Engineer: A tryptophan on a loop marks this site on MLP-like protein 328 (MLP328) from Arabidopsis thaliana. The binder is an antibody Fv, numbered sequentially along each chain.

Target: MATSGTYVTEVPLKGSAEKHYKRWRSENHLFPDAIGHHIQGVTIHDGEWDSHGAIKIWNYTCDGKPEVFKERREIDDENMAVTFRGLEGHVMEQLKVYDVIFQFIQKSPDDIICKITMIWEKQNDDMPEPSNYMKFVKSLAADMDDHVLKA

Starting design: VH: EVQLVQSGAEVKKPGSSVKVSCKASGYEFRLHAIGWVRQAPGQGLEWMGWIIPIFGRADYAQKFQGRVTITADESTTTAYMELSGLTSDDTAVYYCARYGLELLGMDVWGQGTTVTVSS VL: EIVLTQSPDFQSVTPKEKVTITCRASNSIHKFLHWYQQKPDQPPKLLIKYASQSFSGVPSRFSGSGSGTDFTLTINGLEAEDAGTYYCHQQSGIPYTFGPGTKVDIK

Computed backbone of the complex, before any changes:
């Protein structure tokens, strides 16, 4: 069983890569209103909502269970990619490395993909692989699609 | 029933320390932040810091950095706030308060602990 | 640090009248603003969270509105038990500061 790895998936989305990227890069305060079944709260710990190196705390429900997560983000405007680097939370009790990269790529005028890369390492051999968290973040991207289209 | 019960009033001399306890019950202690807020006589509310017990580390207002230590003990579901280097300006009522699950708003408050600093 | 100001500092109001309290933030805090009521010798109580969401058990005469930098708490039909001090509180950036308070008395 792998103790570390990288998951990659693509989520087809509609509209503008730039608008989707802006939502994930700068507008996380809209997440509870947009996808409140998944994300109940986002609060700023340090920095600004739109700044590289900002630290945010997320309150979410994964597999029917409430969890809390602290991340530091890295912004790559050239590639329309934002990285959420795991610092603290329920997920960090299972994983000692948990980095999730969301990249938005325009395929045609109305079609984009969100490429999700999850870099992970288990706390120990007894921990499960984070396939449930990959499923969760895929659902966030998919469910945010409608809200970004209507904006 | 969600409750926060704080330790009793204290009278302290300048230069000493005070440690206030906040016993939580009736909810999942690890998921909810506990904040500490003080109020000097006749004054407004002043946020001191908070801790989310699962994180194990507190965050502080810059004004208190270096003098305050906020901790949480999951086994006793008790939070603590310790303030050192007391002066008469630290005379206040000290509150612990729980944040809601979404970390929006302090929805349950302790009864307050009066700390008086006098020579 | 995000500074909150409140207006007015003090109001003396006849029962059943409307009370309006404003809170202004030095930077946009989106909707991350909460309102608390504090009666003499009591801890504060949460009234409104996230600018406009009434907390459980809060009478319907209390409402909140606003986003960005300008926020309002409205008491539509003041009752005698509403006397006290009202604080706004932001959660957009640490330290999570409070406004200076607005004291409301019954005329």
């Amino acid at each position: 069983m792998a103790t570390s790895g990288t998951y990659v998936t693509e989520v087809p989305l509609k509209g503008s890569a730039e608008k989707h990227y802006k939502r994930w890069r700068s507008e996380n305060h809209l997440f509870p209103d947009a996808i409140g079944h998944h994300i109940q709260g986002v609060t700023i710990h340090d920095g600004e909502w739109d700044s590289h190196g900002a630290i945010k705390i997320w309150n979410y429900t994964c597999d029917g269970k409430p969890e809390v997560f602290k991340e530091r983000r890295e912004i790559d405007d050239e590639n329309m990619a934002v990285t959420f680097r795991g610092l603290e939370g329920h997920v960090m009790e299972q994983l000692k490395v948990y980095d999730v990269i969301f990249q938005f790529i325009q395929k045609s005028p109305d079609d984009i993909i969100c490429k999700i890369t999850m870099i992970w390492e288990k706390q120990n051999d007894d921990m499960p692989e984070p396939s449930n968290y990959m499923k969760f973040v895929k659902s966030l991207a998919a469910d945010m699609d409608d809200h970004v289209l209507k904006a | 029933e969600v409750q926060l019960v704080q330790s009793g009033a204290e009278v302290k001399k300048p230069g000493s320390s005070v440690k206030v306890s906040c016993k939580a019950s009736g909810y999942e202690f690890r998921l909810h932040a506990i904040g500490w807020v003080r109020q000097a006589p006749g004054q407004g509310l002043e946020w001191m810091g908070w801790i989310i017990p699962i994180f194990g580390r507190a965050d502080y207002a810059q004004k208190f950095q270096g003098r305050v230590t906020i901790t949480a003990d999951e086994s006793t579901t008790t939070a603590y706030m310790e303030l050192s280097g007391l002066t008469s300006d630290d005379t206040a009522v000290y509150y612990c308060a729980r944040y809601g699950l979404e970390l929006l708003g302090m929805d349950v408050w302790g009864q307050g602990t009066t700390v008086t600093v006098s020579s | 640090e995000i500074v909150l100001t409140q207006s007015p500092d003090f109001q003396s109001v006849t029962p059943k009248e409307k009370v309006t309290i404003t809170c202004r933030a030095s930077n946009s805090i989106h909707k991350f603003l909460h309102w608390y009521q504090q009666k003499p010798d009591q801890p504060p109580k949460l009234l409104i969270k996230y600018a406009s969401q009434s907390f459980s058990g809060v009478p319907s005469r209390f409402s909140g509105s606003g986003s960005g930098t300008d926020f309002t708490l409205t008491i539509n039909g003041l009752e005698a038990e509403d006397a006290g001090t009202y604080y706004c509180h932001q959660q957009s950036g640490i330290p999570y500061t409070f406004g200076p308070g607005t004291k409301v008395d019954i005329k």

How do they meet?

Analyst: That tryptophan, target W49, lies with target H29 against light H30 and F32. Heavy CDR2 covers the strands around target I57 and V68, while heavy CDR3 reaches target Q40 and N59. All structures and binding effects here are computed, and would need confirming by experiment. Each candidate is built on, and compared with, the best design so far, the template.

Engineer: The first candidate has heavy E102→S and light F32→H. The glutamate rests on target Q40, the phenylalanine on target H29 and W49. Is predicted binding worse or better?

Analyst: Neither; about unchanged, so the template stays. The serine only grazes the target. The histidine keeps target W49 and trades packing on H29 for a hydrogen bond to the V42 backbone, perhaps an even exchange.

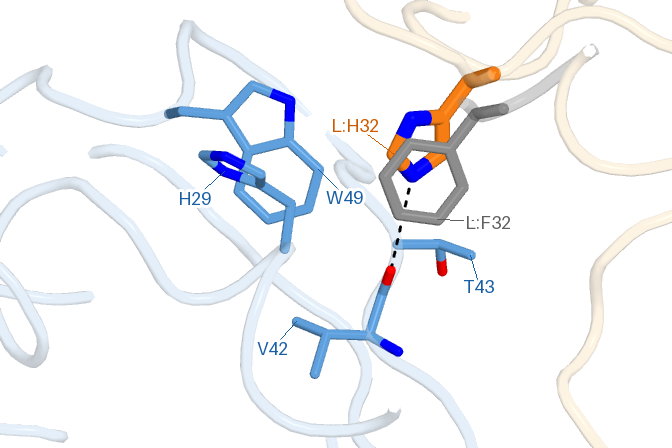
Light F32→H near target H29, V42, T43 and W49, with the old side chain gray, the new one orange and target residues blue. Throughout, dashed lines are the polar contacts of just the one model drawn; only those that persist from model to model count as bonds in the text.

Engineer: Heavy I54 sits against target H90 and E93, and light K31 brushes target D33. Tighter or looser after heavy I54→K and light K31→Y?

Analyst: Far looser, by prediction, with no reliable pose. Putting a charge where isoleucine packs may be costly, but the substitutions can't be judged separately.

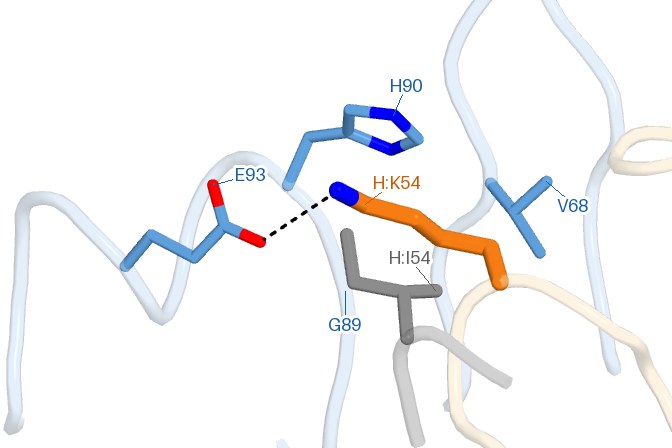
Heavy I54→K with target V68, G89, H90 and E93.

Engineer: Heavy E102 contacts target Q40, and light G93 skims target I44. Do heavy E102→N and light G93→M compromise binding?

Analyst: No, they are predicted to roughly match the template, which stays. Asparagine still meets target Q40, and methionine hardly reaches target I44, G47 and E48. Light H30 gains a hydrogen bond to target W49, while heavy I52 loses target I57. The charge at heavy 102 seems dispensable.

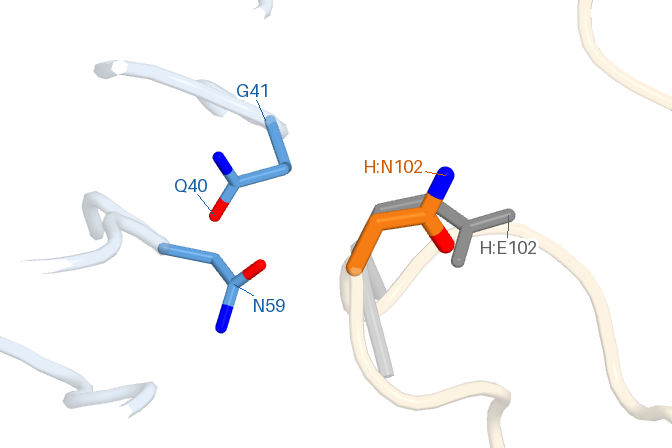
Heavy E102→N with target Q40, G41 and N59.

Engineer: Heavy R57 scarcely reaches target E88, and heavy E102 still leans on target Q40. Would you estimate that heavy R57→T with E102→D strengthens, weakens or preserves binding?

Analyst: Strengthens, by this estimate, and both enter the template. Threonine hydrogen-bonds to target E88, and aspartate keeps target Q40. Target D33 also gains a salt bridge with light K31 and a hydrogen bond and packing with light Y50. Shorter side chains may let the Fv settle closer, though neither earns the credit alone.

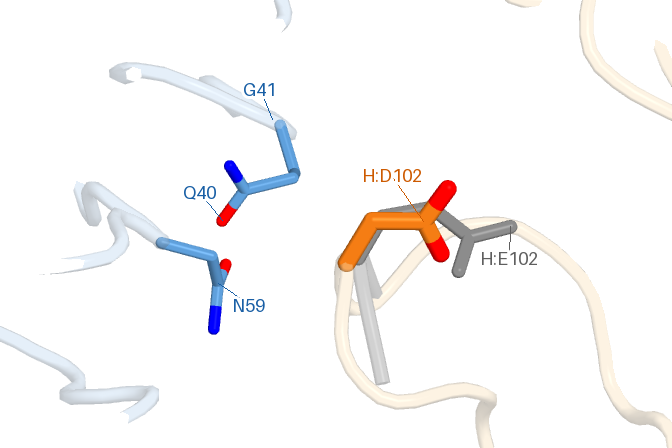
Heavy E102→D with target Q40, G41 and N59.

Engineer: Heavy L31, in CDR1, lies on target P66. Is binding worse or better with heavy L31→W?

Analyst: Worse in the prediction, so leucine stays. Tryptophan meets target H90 instead, and heavy I52 loses target I57, although heavy D59 gains a salt bridge to target K70. The bulky ring probably disturbs the surrounding fit.

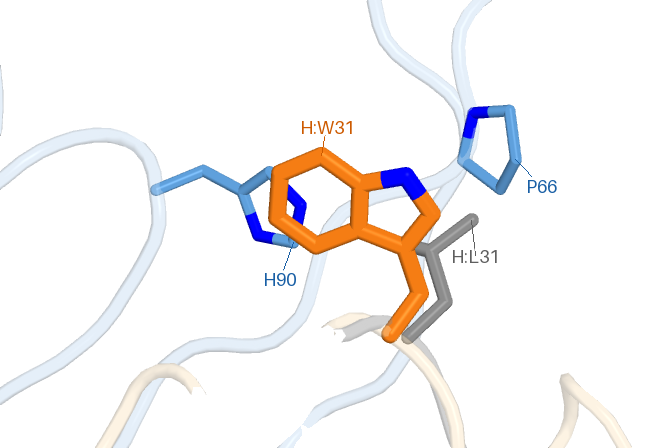
Heavy L31→W with target P66 and H90.

Engineer: Light H30, in CDR1, hydrogen-bonds to target H29 and nestles against it and W49. Tighter or looser after light H30→Q?

Analyst: Much looser, as modelled, and the Fv has no dependable placement. Glutamine can hydrogen-bond, but its flexible, polar side chain may cover those target rings poorly.

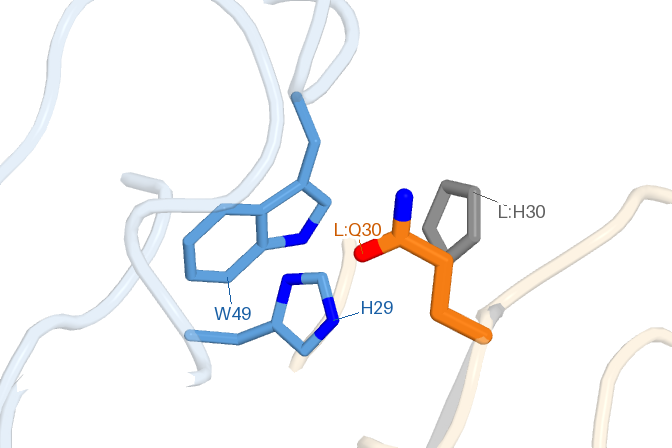
Light H30→Q with target H29 and W49, the old binder overlaid on the new pose.

Engineer: Does light H30→L, replacing that same histidine beside target H29 and W49, compromise binding?

Analyst: No, it's a predicted improvement and becomes the template. Leucine lies against both rings without the hydrogen bond, and light K31 and Y50 lose their hold on target D33. Taken with glutamine, this suggests nonpolar packing matters more here than hydrogen bonding.

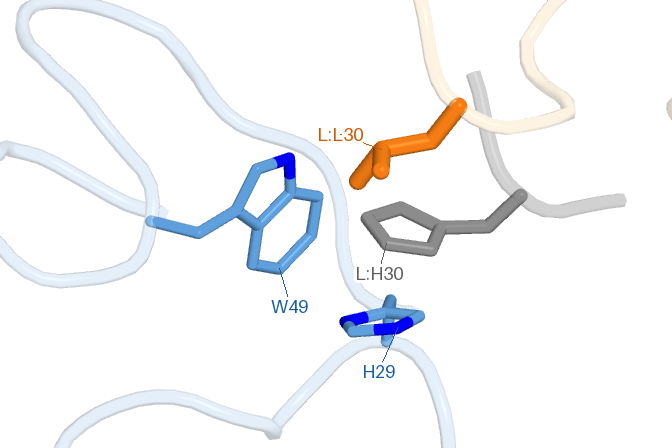
Light H30→L with target H29 and W49.

Engineer: Next come heavy I54→N, heavy D59→L and light F32→R. On the target, the isoleucine contacts H90 and E93, the aspartate hydrogen-bonds to H45, and the phenylalanine meets H29 and W49. Is binding strengthened, weakened or preserved?

Analyst: Greatly weakened, by this estimate, with no trustworthy pose. Each substitution reverses the character of a contact, nonpolar to polar or the opposite, so any could contribute.

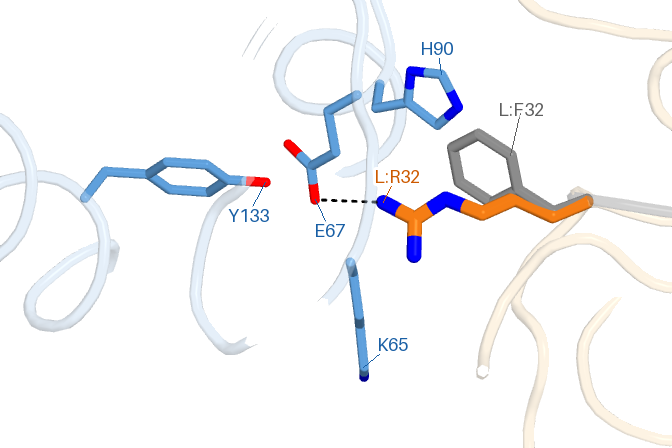
Light F32→R with target K65, E67, H90 and Y133, the old binder overlaid on the new pose.

Engineer: Heavy I54 touches target H90 and E93, and heavy L103 touches target I57 and N59. Worse or better with heavy I54→H and L103→M?

Analyst: Far worse, as computed, and too uncertain in placement to read contacts. Histidine may fit the isoleucine's space badly, but methionine could share the blame.

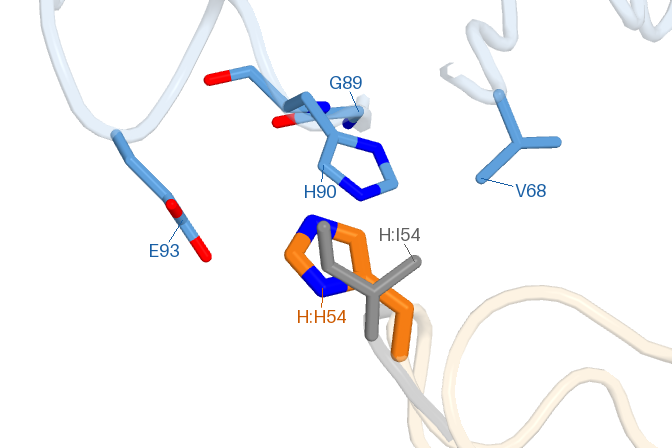
Heavy I54→H with target V68, G89, H90 and E93.

Engineer: At those same positions, take heavy I54→W and L103→M, and add heavy W50→F, whose original ring grazes target I57. Tighter or looser?

Analyst: Predicted to be far looser, without a settled pose. Tryptophan may be too large for heavy 54, though nothing here isolates it.

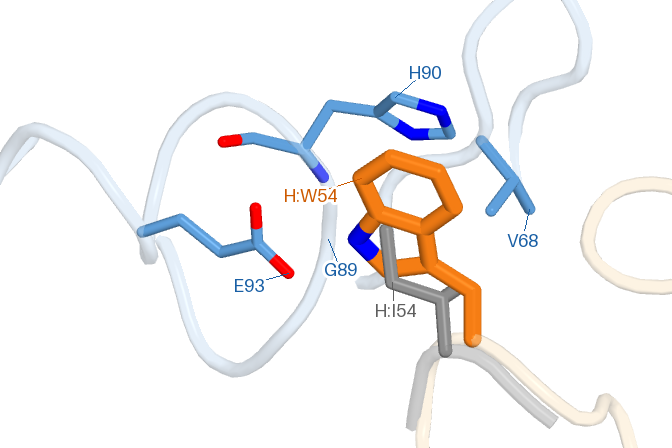
Heavy I54→W with target V68, G89, H90 and E93.

Engineer: In the CDR3 loops, heavy L103 rests on target I57 and N59, heavy L104 rests on target T43, and light G93 has no consistent partner. Do heavy L103→K, heavy L104→D and light G93→R compromise binding?

Analyst: No, predicted binding improves, and all three join the template. Lysine forms a salt bridge with target D33, lies against P32 and makes a backbone-to-backbone hydrogen bond with Q40. Aspartate hydrogen-bonds to target N59, and arginine pairs with target E48. Complementing the target's acidic and polar groups probably helps, but the gain belongs to the set.

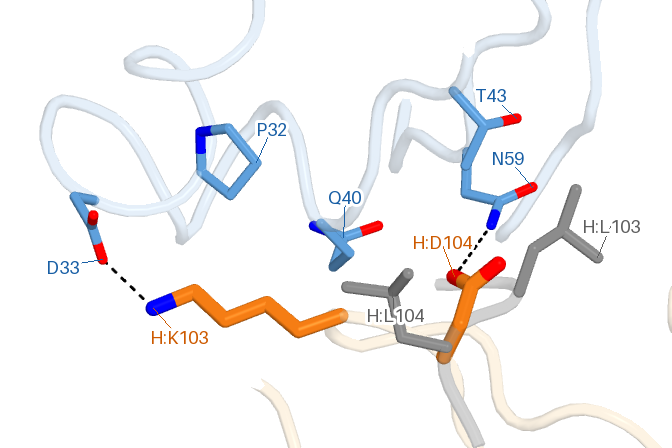
Heavy L103→K and L104→D with target P32, D33, Q40, T43 and N59, the old binder overlaid on the new pose.

Engineer: Heavy F55 sits among target I57, V68, F69, K70, E88 and G89. Light Y50 now hydrogen-bonds to target D33 and the H29 backbone. What is your estimate for heavy F55→K with light Y50→H?

Analyst: They weaken binding sharply, by this estimate, leaving no credible pose. Lysine is unlikely to replace the ring's broad packing, and histidine may fall short of tyrosine's partners. Either could be responsible.

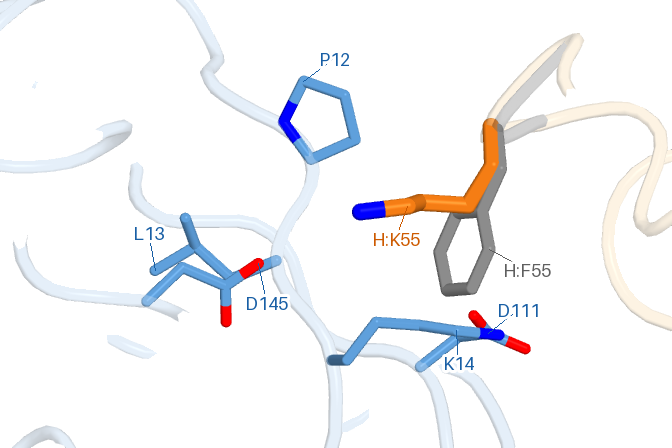
Heavy F55→K with target P12, L13, K14, D111 and D145, the old binder overlaid on the new pose.

Engineer: Heavy G100 skims target N59, heavy K103 engages target P32, D33 and Q40, and light Q53 brushes target D33. Worse or better with heavy G100→S, heavy K103→R and light Q53→Y?

Analyst: Neither; the prediction is about level, and the template stays. Serine remains marginal, arginine keeps lysine's contacts and hydrogen-bonds to the target P32 backbone, and tyrosine hydrogen-bonds to target D33. The added bonds may only repay the cost of displacing water.

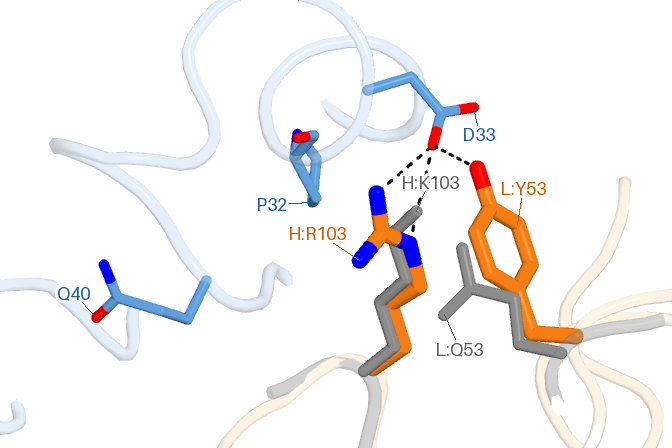
Heavy K103→R and light Q53→Y with target P32, D33 and Q40.

Engineer: Heavy I54 now lies against target G89, H90 and E93. Tighter or looser after heavy I54→N alone?

Analyst: Looser, as modelled, so isoleucine stays. Asparagine contacts target V68 and G89 and hydrogen-bonds to E93, but loses H90. Light CDR3 gains backbone hydrogen bonds to target I44, yet these apparently cannot make up for the lost nonpolar packing.

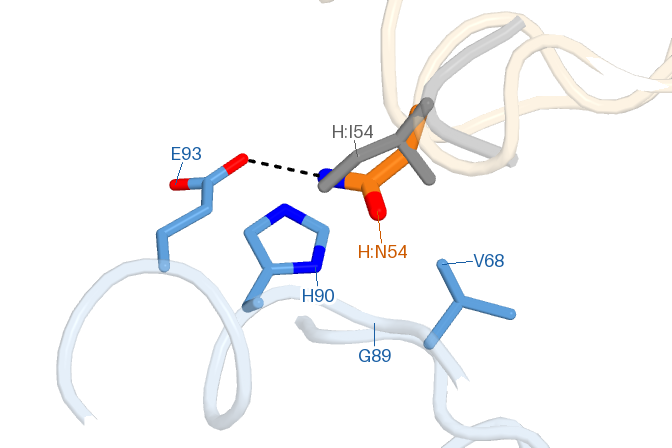
Heavy I54→N with target V68, G89, H90 and E93.

Engineer: Which candidate ranks highest overall?

Analyst: The one carrying heavy R57→T, E102→D, L103→K and L104→D with light H30→L and G93→R. Its predicted binding is far better than the start's, and its interface is modelled with confidence.

Final design: VH: EVQLVQSGAEVKKPGSSVKVSCKASGYEFRLHAIGWVRQAPGQGLEWMGWIIPIFGTADYAQKFQGRVTITADESTTTAYMELSGLTSDDTAVYYCARYGLDKDGMDVWGQGTTVTVSS VL: EIVLTQSPDFQSVTPKEKVTITCRASNSILKFLHWYQQKPDQPPKLLIKYASQSFSGVPSRFSGSGSGTDFTLTINGLEAEDAGTYYCHQQSRIPYTFGPGTKVDIK

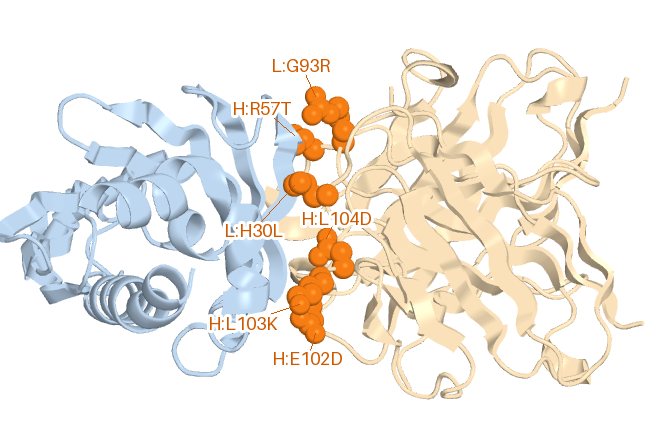
The whole final complex, target pale blue and binder pale orange, with side chains that differ from the start as orange spheres.

Engineer: So what does this target want from a binder?

Analyst: The predictions favor nonpolar packing in two places. Aromatic heavy F55 covers the target's strands, with aliphatic heavy I54 and L31 nearby. Light L30 and a ring at light 32 meet target H29 and W49.

Elsewhere they favor polar partners, though the evidence comes from grouped substitutions: lysine or arginine at heavy 103 for target D33, aspartate at heavy 104 for target N59, and arginine at light 93 for target E48. Heavy R30, heavy D59 and light Y50 also bond to target E93, H45 and D33 respectively, while heavy 102 tolerates several polar side chains.

They argue against glutamine at light 30, tryptophan at heavy 31 and asparagine at heavy 54. Every candidate replacing heavy I54 or F55 ranks lower, mostly alongside other substitutions, so the predictions favor keeping both.